# Shaping a nanobody against a Parcubacteria protein

The target is a Parcubacteria protein containing a pyridoxamine 5'-phosphate oxidase N-terminal domain. The site spans a helical stretch, neighbouring strands and a long loop.

Target sequence: MNTPQMQRSDALTFLKAHSCGSLATVSAEGTPRVRTLYYSCDDSLSVYLLTLANTRKVSDMHSHPQAAFVVTDTEKNQTLQIEGVFEEITDTATFGPMLSELTSRLFPEGKPSAPITHMDAAKPLLFKLVPTWIRFGDFSETNASKEAFSSVLQSDT

Starting nanobody: QVQLQESGGGLVQAGGSLRLSCAASRSLDNVLMMNWYRQPPGMQRELVATIFGDGETMYADSVKGRFTISRDRARNTVYLQMNSLKPEDTGVYYCNAFVSSRRDRYLYLYWGQGTQVTVSS

Backbone model:
């Protein structure tokens, strides 16, 4: 039997165990866009992204801050879907701790990052995706619930 | 491999000034940003100042107006000019650099080893 806390704990464990997912954004004109990004996360299932200004994803986020994010593990047959609202971190007092947390998790001292999309020279920007809806999919043999999908967070109407 | 080395720390009276340097062992390809952090005694490391590749800067509120970050590209060095120092500015100061490599297309993060700043009353 899956309780809400067990579902959240499983989702958090999954999100922390991975470093790469797919981000969907929408342009000002309503055009959907998607790309793969490296990410970090916190205990509230918020997703952190470091990306460069002057990219289409940043333009989309400024015009439509609603976005979707998915992480899939095809070996474990598990997936985590997140919908949420982006918050650009521009306050210096907030930017510093968030940048430090992201960098310590993604860039172990003495090692390069995993490959990322090559970017034009531009200012790095820090974004936080604050979740409003989360669903965890578990199709593994160890899933005792027999329910493949579990709602972790639902937004109010 | 790139090595970052901080220098210029020391003991200074409150109200005094210091200039920290962070020198890279060789030219850096595409610098996205360079940062100064500090770790006060018994506290977590905190961001003090940032200089971006395009020259824009950011400062923690606690140092705004007193500290200035700057970069000398020819010397592969970033500086932190610290004026009107307060005892609260005491700590180990670290620099880091985010660099995009054109050769392998990876993003690299380099840290210095730190330099001690002590501000006495």
């Amino acid at each position: 039997m899956n309780t809400p806390q067990m579902q959240r704990s499983d989702a958090l464990t999954f999100l922390k165990a991975h470093s790469c997912g797919s981000l969907a954004t929408v342009s000002a004109e309503g055009t959907p866009r998607v790309r793969t990004l490296y990410y970090s996360c916190d205990d509230s299932l918020s997703v952190y992204l470091l990306t460069l200004a002057n990219t289409r994803k940043v333009s989309d986020m400024h015009s439509h801050p609603q976005a979707a994010f998915v992480v899939t593990d095809t070996e474990k047959n598990q997936t985590l879907q997140i919908e949420g609202v982006f918050e650009e971190i521009t306050d210096t007092a907030t930017f510093g701790p968030m940048l430090s947390e992201l960098t310590s998790r993604l860039f172990p001292e003495g090692k390069p990052s995993a490959p990322i999309t090559h970017m034009d020279a531009a200012k790095p920007l820090l974004f936080k995706l604050v979740p409003t809806w989360i669903r965890f999919g578990d199709f593994s043999e160890t899933n005792a619930s027999k329910e493949a999908f579990s709602s972790v967070l639902q937004s109010d109407t | 491999q790139v090595q970052l080395q901080e220098s210029g720390g020391g003991l200074v009276q409150a109200g005094g000034s210091l200039r920290l340097s962070c020198a890279a062992s060789r030219s850096l390809d595409n610098v996205l940003m360079m940062n100064w952090y500090r770790q006060p005694p018994g506290m977590q490391r905190e961001l003090v100042a940032t200089i971006f590749g395009d020259g824009e800067t950011m400062y923690a509120d606690s140092v705004k107006g007193r500290f200035t970050i700057s970069r000398d590209r020819a010397r592969n060095t970033v500086y932190l000019q610290m004026n009107s120092l307060k005892p609260e500015d005491t700590g180990v100061y670290y620099c880091n650099a985010f660099v995009s490599s054109r050769r392998d297309r990876y993003l690299y993060l380099y840290w210095g080893q730190g330099t001690q700043v002590t501000v006495s009353s």

Residues are numbered sequentially along each chain, without an antibody numbering scheme. Every structure and binding effect here is a model's prediction, not an experimental finding. Each variant is built on and compared with the incumbent, the best design so far.

## Variant 1

Does L32Y/S100T outperform the incumbent, our starting nanobody?

Prediction: No, it underperforms. Binder Leu32 in CDR1 rests on target Pro124, while Ser100 in CDR3 has no stable partner. The variant cannot be placed reliably, so crowding by the larger tyrosine is only a possibility.

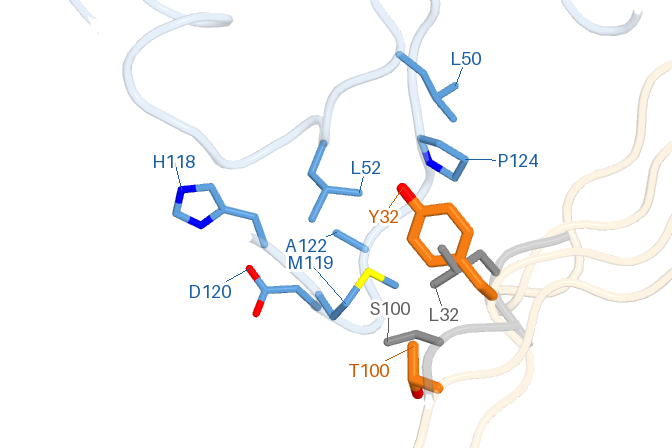
L32Y/S100T near target Leu52, Met119 and Pro124, with old side chains gray, new ones orange and target residues blue. Here and below, any dashes link polar atoms that lie close in one sampled model; some don't hold up in repeat predictions, and the text doesn't count them.

## Variant 2

What is the net effect of F52H/L107N on binding?

Prediction: Essentially none, and the incumbent stays. In CDR2, histidine keeps the contact with target Lys123 but loses Pro124. In CDR3, asparagine still meets target Phe107 but gives up Ile116 and hydrogen bonding to Ser113. The contacts do not explain why these losses cost so little.

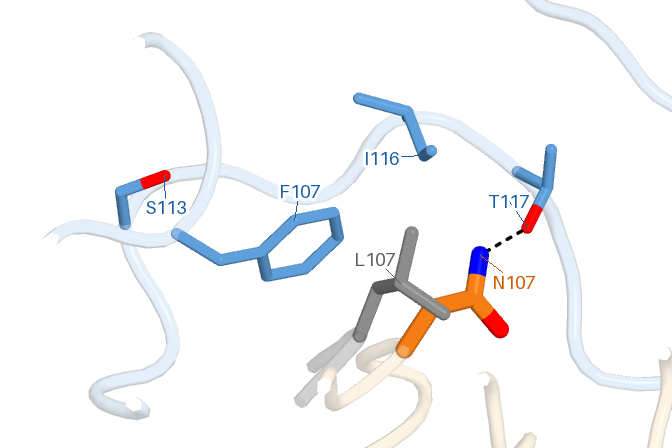
L107N with target Phe107, Ser113 and Ile116.

## Variant 3

Does R105W/L107F give better affinity?

Prediction: No, poorer affinity. In the incumbent's CDR3, Arg105 lies against target His118, and Leu107 against target Phe107 and Ile116. The added aromatic rings may be too bulky, but no trustworthy structure emerges to show it.

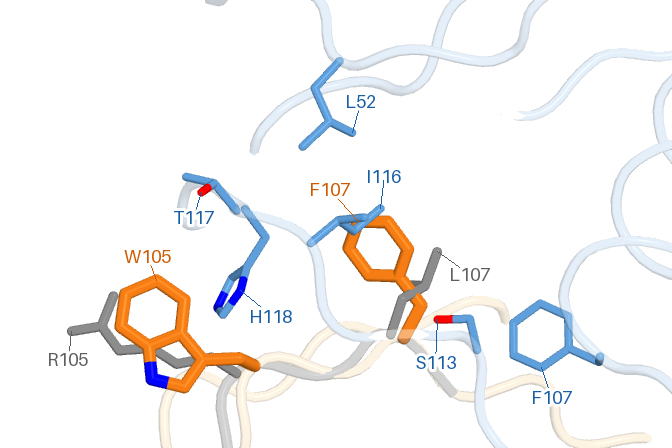
R105W/L107F with target Phe107, Ile116 and His118.

## Variant 4

Does E56D/Y106R outperform the incumbent?

Prediction: Yes, and it becomes the incumbent. The shorter Asp56 in CDR2 preserves the salt bridge to target Lys123. Arg106 in CDR3 covers target Pro112 and Pro115 as tyrosine did, and adds a hydrogen bond to the Ser113 backbone. Binder Arg102 also pairs with target Asp120. The added polar contacts plausibly help, though neither replacement is tested alone.

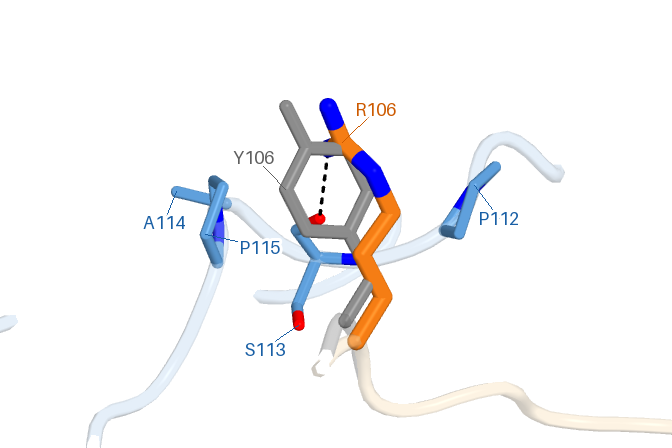
Y106R with target Pro112, Ser113 and Pro115.

## Variant 5

What is the net effect of S101P/Y108M, both in CDR3?

Prediction: A net loss in binding. Binder Tyr108 lies against target Pro112, whereas methionine only brushes Phe107 and Ser113. Position 101 stays peripheral, grazing target His118 instead of Met119. Aromatic rings stack well on proline, so losing the ring may matter, as may stiffening the loop.

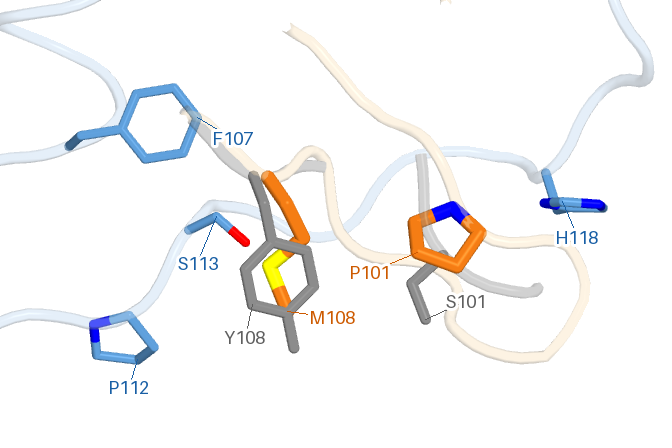
S101P/Y108M with target Phe107, Pro112 and His118.

## Variant 6

Does D56Y/L107D give better affinity?

Prediction: No, far poorer affinity. Tyr56 touches target Lys123 but cannot form the salt bridge. Asp107 hydrogen-bonds to the target's Ser113 and Ile116 backbones, yet puts a charge beside nonpolar Phe107, and binder Arg105 loses its backbone bond to Ile116. Removing a paired charge and partly burying another could both be costly.

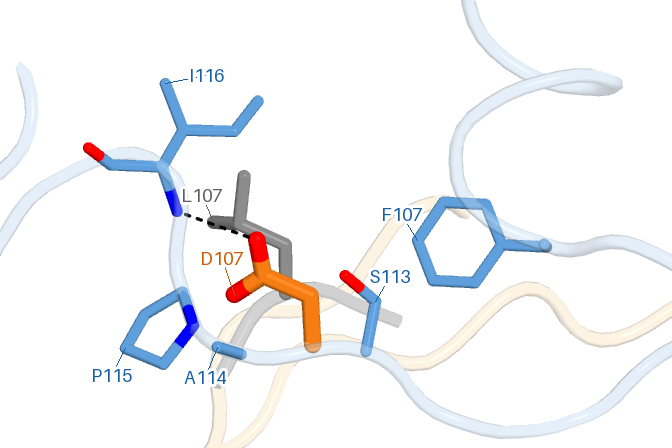
L107D with target Phe107, Ser113, Pro115 and Ile116.

## Variant 7

Does S101L/R105F outperform the incumbent?

Prediction: No, it falls far behind. The incumbent's Ser101 grazes target Met119, while Arg105 leans on Met119 and bonds backbone to backbone with Ile116. The variant's placement is uncertain, leaving the cause open, though both aromatic replacements of Arg105 accompany losses.

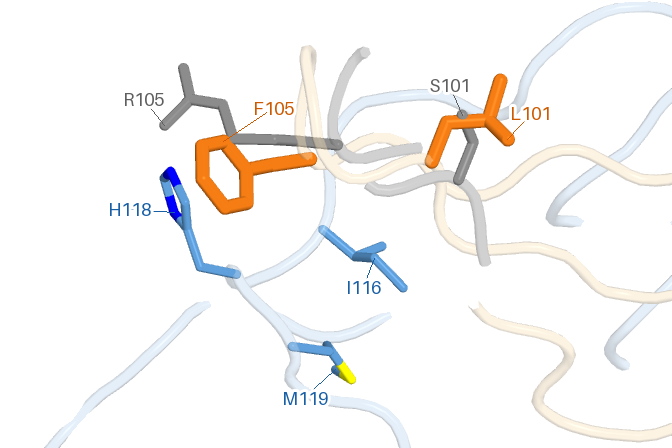
S101L/R105F with target Ile116, His118 and Met119.

## Variant 8

What is the net effect of M33F/D56E?

Prediction: A large loss in binding. Met33 in CDR1 fits against target Leu99 and Pro124, and the variant yields no dependable complex. Since Glu56 already pairs with target Lys123 in the starting design, suspicion falls on the rigid ring replacing flexible methionine.

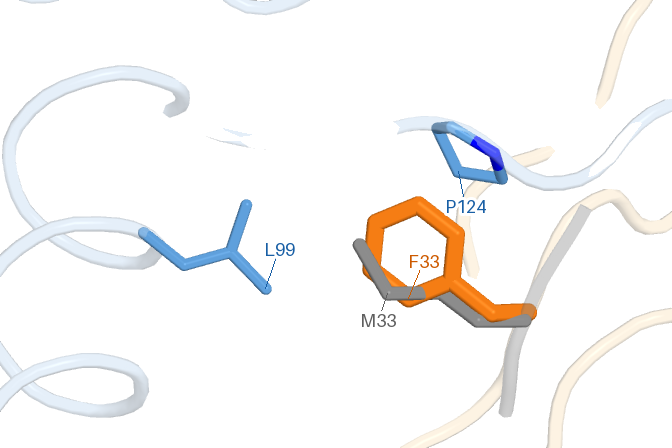
M33F with target Leu99 and Pro124.

## Variant 9

Does Y59P/F98S give better affinity?

Prediction: No, far poorer affinity. Tyr59 in CDR2 bonds through its backbone to target Thr92; proline, which has no backbone NH, loses contact. Phe98 in CDR3 spans target Leu50, Phe107 and Pro124, whereas serine scarcely reaches Phe107. The variant probably sacrifices both a polar anchor and hydrophobic filling.

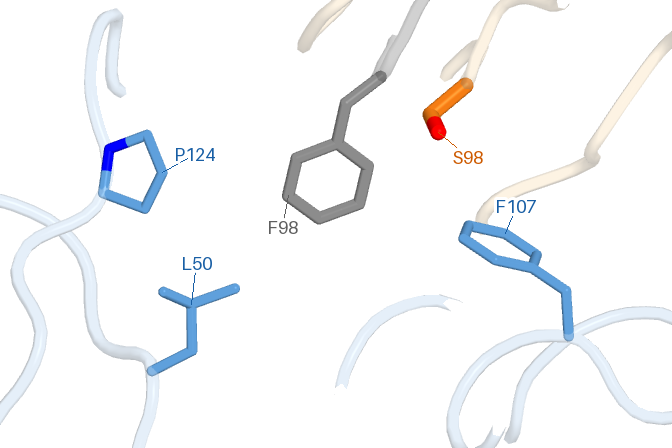
F98S with target Leu50, Phe107 and Pro124.

## Variant 10

Does R106K/L107A outperform the incumbent?

Prediction: No, it performs on par, and the incumbent stays. Lys106 leaves target Pro112 and Pro115 and only skims Ala114 and Met119. Ala107 retains just target Phe107, and both positions lose their bonds to Ser113. The tie is unexplained, but suggests these contacts are partly dispensable.

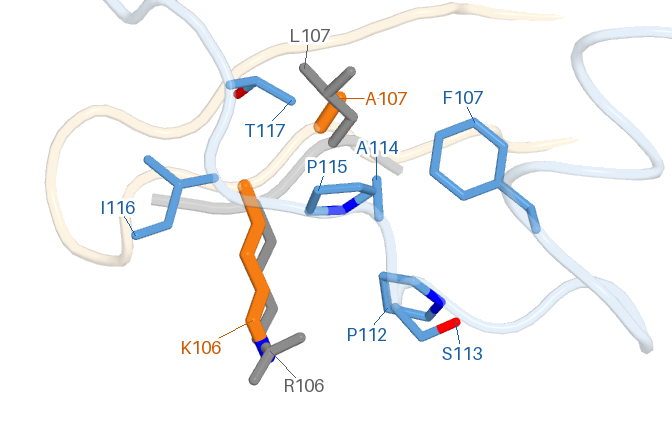
R106K/L107A with target Phe107, Pro112, Ser113 and Pro115.

## Variant 11

What is the net effect of F52Y/L109F?

Prediction: A net gain in binding, making this the incumbent. Tyr52 keeps phenylalanine's contacts with target Lys123 and Pro124. In CDR3, Leu109 touches only target Phe107, while Phe109 also reaches Leu99 and Thr103. Binder Met33 gains target Phe95, and framework Tyr37 bonds to the Gly96 backbone. Fuller coverage of the helical surface is a likely contributor.

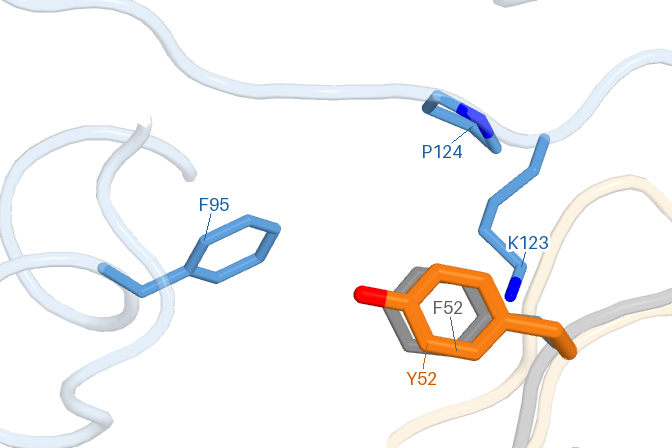
F52Y with target Phe95, Lys123 and Pro124.

## Variant 12

Does S100A/F109L give better affinity?

Prediction: No, poorer affinity. Leu109 keeps target Thr103 and Phe107 but loses Leu99, and binder Tyr37 parts from target Gly96. This supports a role for the ring at 109, although Ala100 also has less contact with target Met119 than serine does.

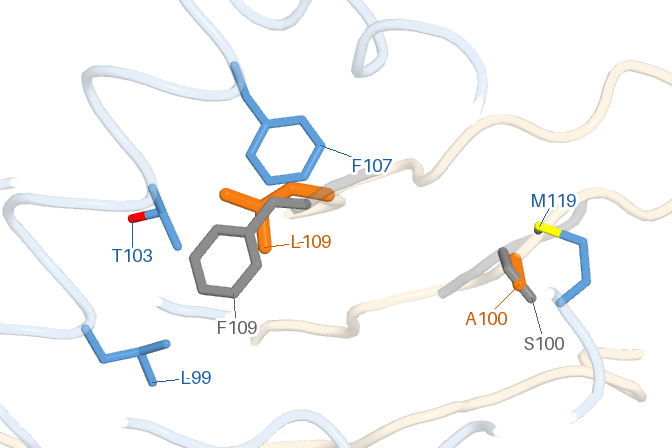
S100A/F109L with target Leu99, Thr103, Phe107 and Met119.

## Variant 13

Does S101N/Y108L outperform the incumbent?

Prediction: No, it underperforms. Asn101 loses serine's light touch on target Met119, and Leu108 only grazes target Pro112. Branched leucine may cover the proline less well than tyrosine's flat face.

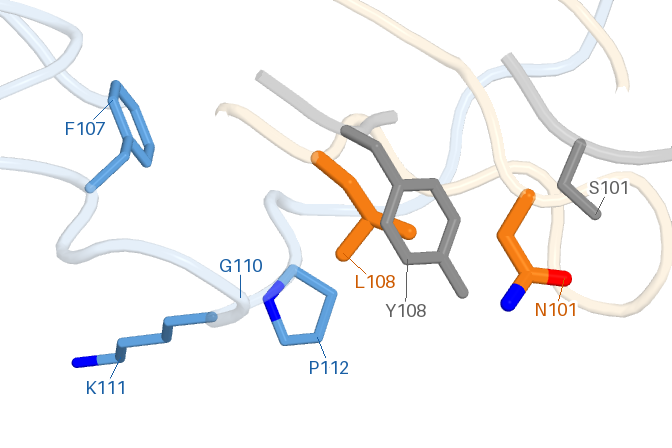
S101N/Y108L with target Phe107, Lys111 and Pro112.

## Variant 14

What is the net effect of L32I/Y108M?

Prediction: A net loss in binding. Ile32 still meets target Pro124, and Met108 here retains target Pro112, while binder Leu107 loosens against target Ser113. These contacts explain little; side-chain shape may matter beyond merely touching the partner.

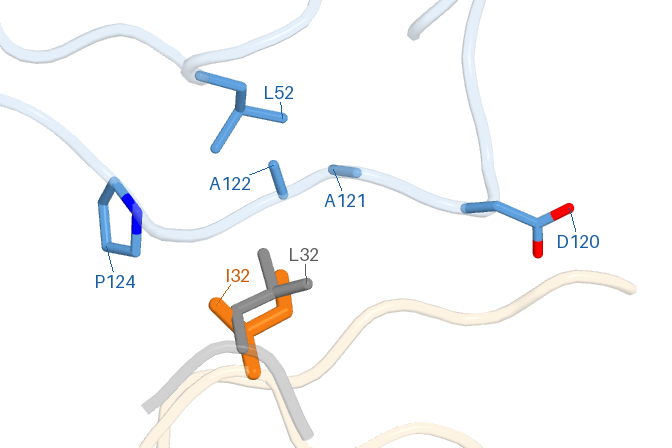
L32I with target Leu52, Ala122 and Pro124.

## Variant 15

Does L32V/S101Y give better affinity?

Prediction: No, far poorer affinity. Val32 keeps target Pro124, but Tyr101 finds no lasting partner. Binder Phe98 shifts from Pro124 toward target Leu99 and Thr103, and Arg106 loses its bond to target Ser113. Either replacement may be unsettling CDR3.

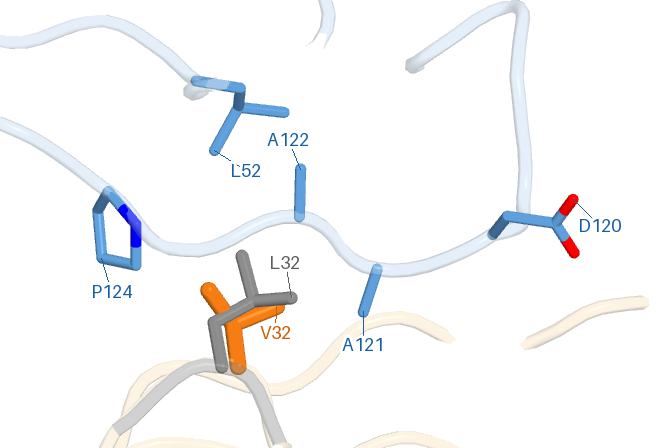
L32V with target Leu52, Ala122 and Pro124.

## Variant 16

Does F98L/L107Q outperform the incumbent?

Prediction: No, it underperforms. Leu98 holds target Phe107 and Pro124 but misses Leu50. Gln107 keeps only Phe107, giving up Ser113, Ile116 and Met119, and binder Arg105 and Arg106 lose their bonds to the target loop. Because asparagine and alanine at 107 appear in neutral variants, the smaller side chain at 98 is a reasonable suspect.

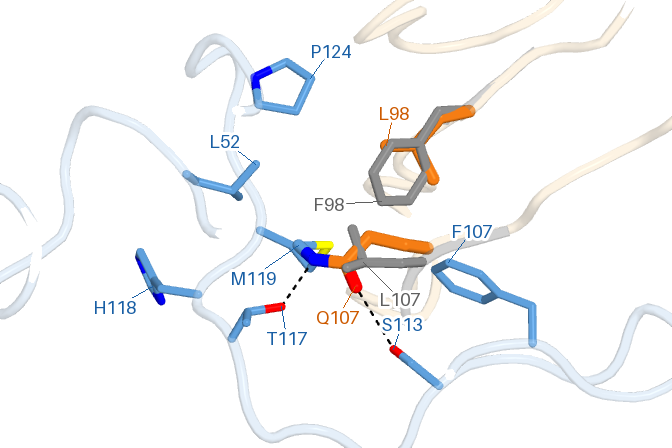
F98L/L107Q with target Phe107, Ser113, Met119 and Pro124.

## Variant 17

What is the net effect of Y52E/R106H?

Prediction: A large loss in binding. The variant strips the ring from target Lys123 and Pro124 and shortens the side chain reaching Pro112, Pro115 and Ser113. Glutamate might seem to suit lysine, but no credible binding arrangement emerges, and the cause remains unresolved.

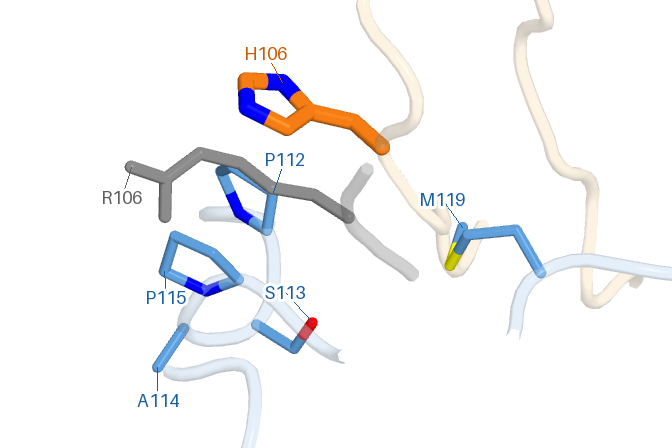
R106H, laid onto the incumbent's pose, with target Pro112, Ser113 and Pro115.

## Variant 18

Does M58K/R102K give better affinity?

Prediction: Yes, better affinity, and it becomes the incumbent. Met58 in CDR2 rests on target Thr92 and Phe95. Lysine keeps Phe95 and trades Thr92 for a hydrogen bond to the Thr90 backbone, as suits a nonpolar stem with a charged tip. Position 102 in CDR3 has no persistent partner before or after, so Lys58 is the likelier, though unproven, contributor.

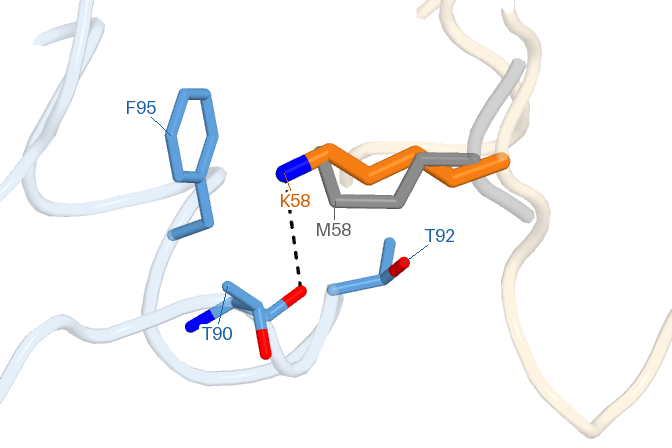
M58K with target Thr90, Thr92 and Phe95.

## The resulting design

Variant 18 is the best overall, carrying F52Y, E56D, M58K, R102K, Y106R and L109F. It is predicted to bind far better than the start, with moderate confidence in the interface.

Final nanobody: QVQLQESGGGLVQAGGSLRLSCAASRSLDNVLMMNWYRQPPGMQRELVATIYGDGDTKYADSVKGRFTISRDRARNTVYLQMNSLKPEDTGVYYCNAFVSSKRDRRLYFYWGQGTQVTVSS

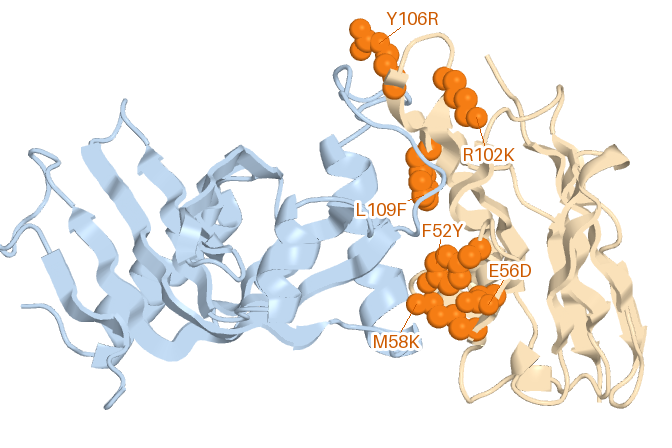
The final complex, with the target pale blue, the binder pale orange and side chains differing from the start as orange spheres.

## What this target wants

The predictions favor hydrophobic coverage of target Leu50, Phe95, Leu99, Phe107 and Pro124, supplied by binder Leu32, Met33, Phe98 and Phe109. At target Lys123, they favor a ring at binder position 52 with acids nearby, here Asp54 and Asp56. Binder Lys58, the Tyr59 backbone and framework Tyr37 and Leu47 secure the region from target Thr90 to Gly96.

Along the target loop from Pro112 to Ile116, the favored arrangement has Arg106 and Tyr108 against the prolines, with backbone bonds from Arg105 and Leu107. Position 107 has some latitude, since alanine and asparagine appear without a net penalty.

Because replacements come in pairs, the cautions are inferences. The predictions discourage rings at binder positions 32, 33 and 105, acids at 52 and 107, proline at 59, and losing the charge at 56. They also weigh against replacing Ser101 and against removing the rings at 98, 108 and 109.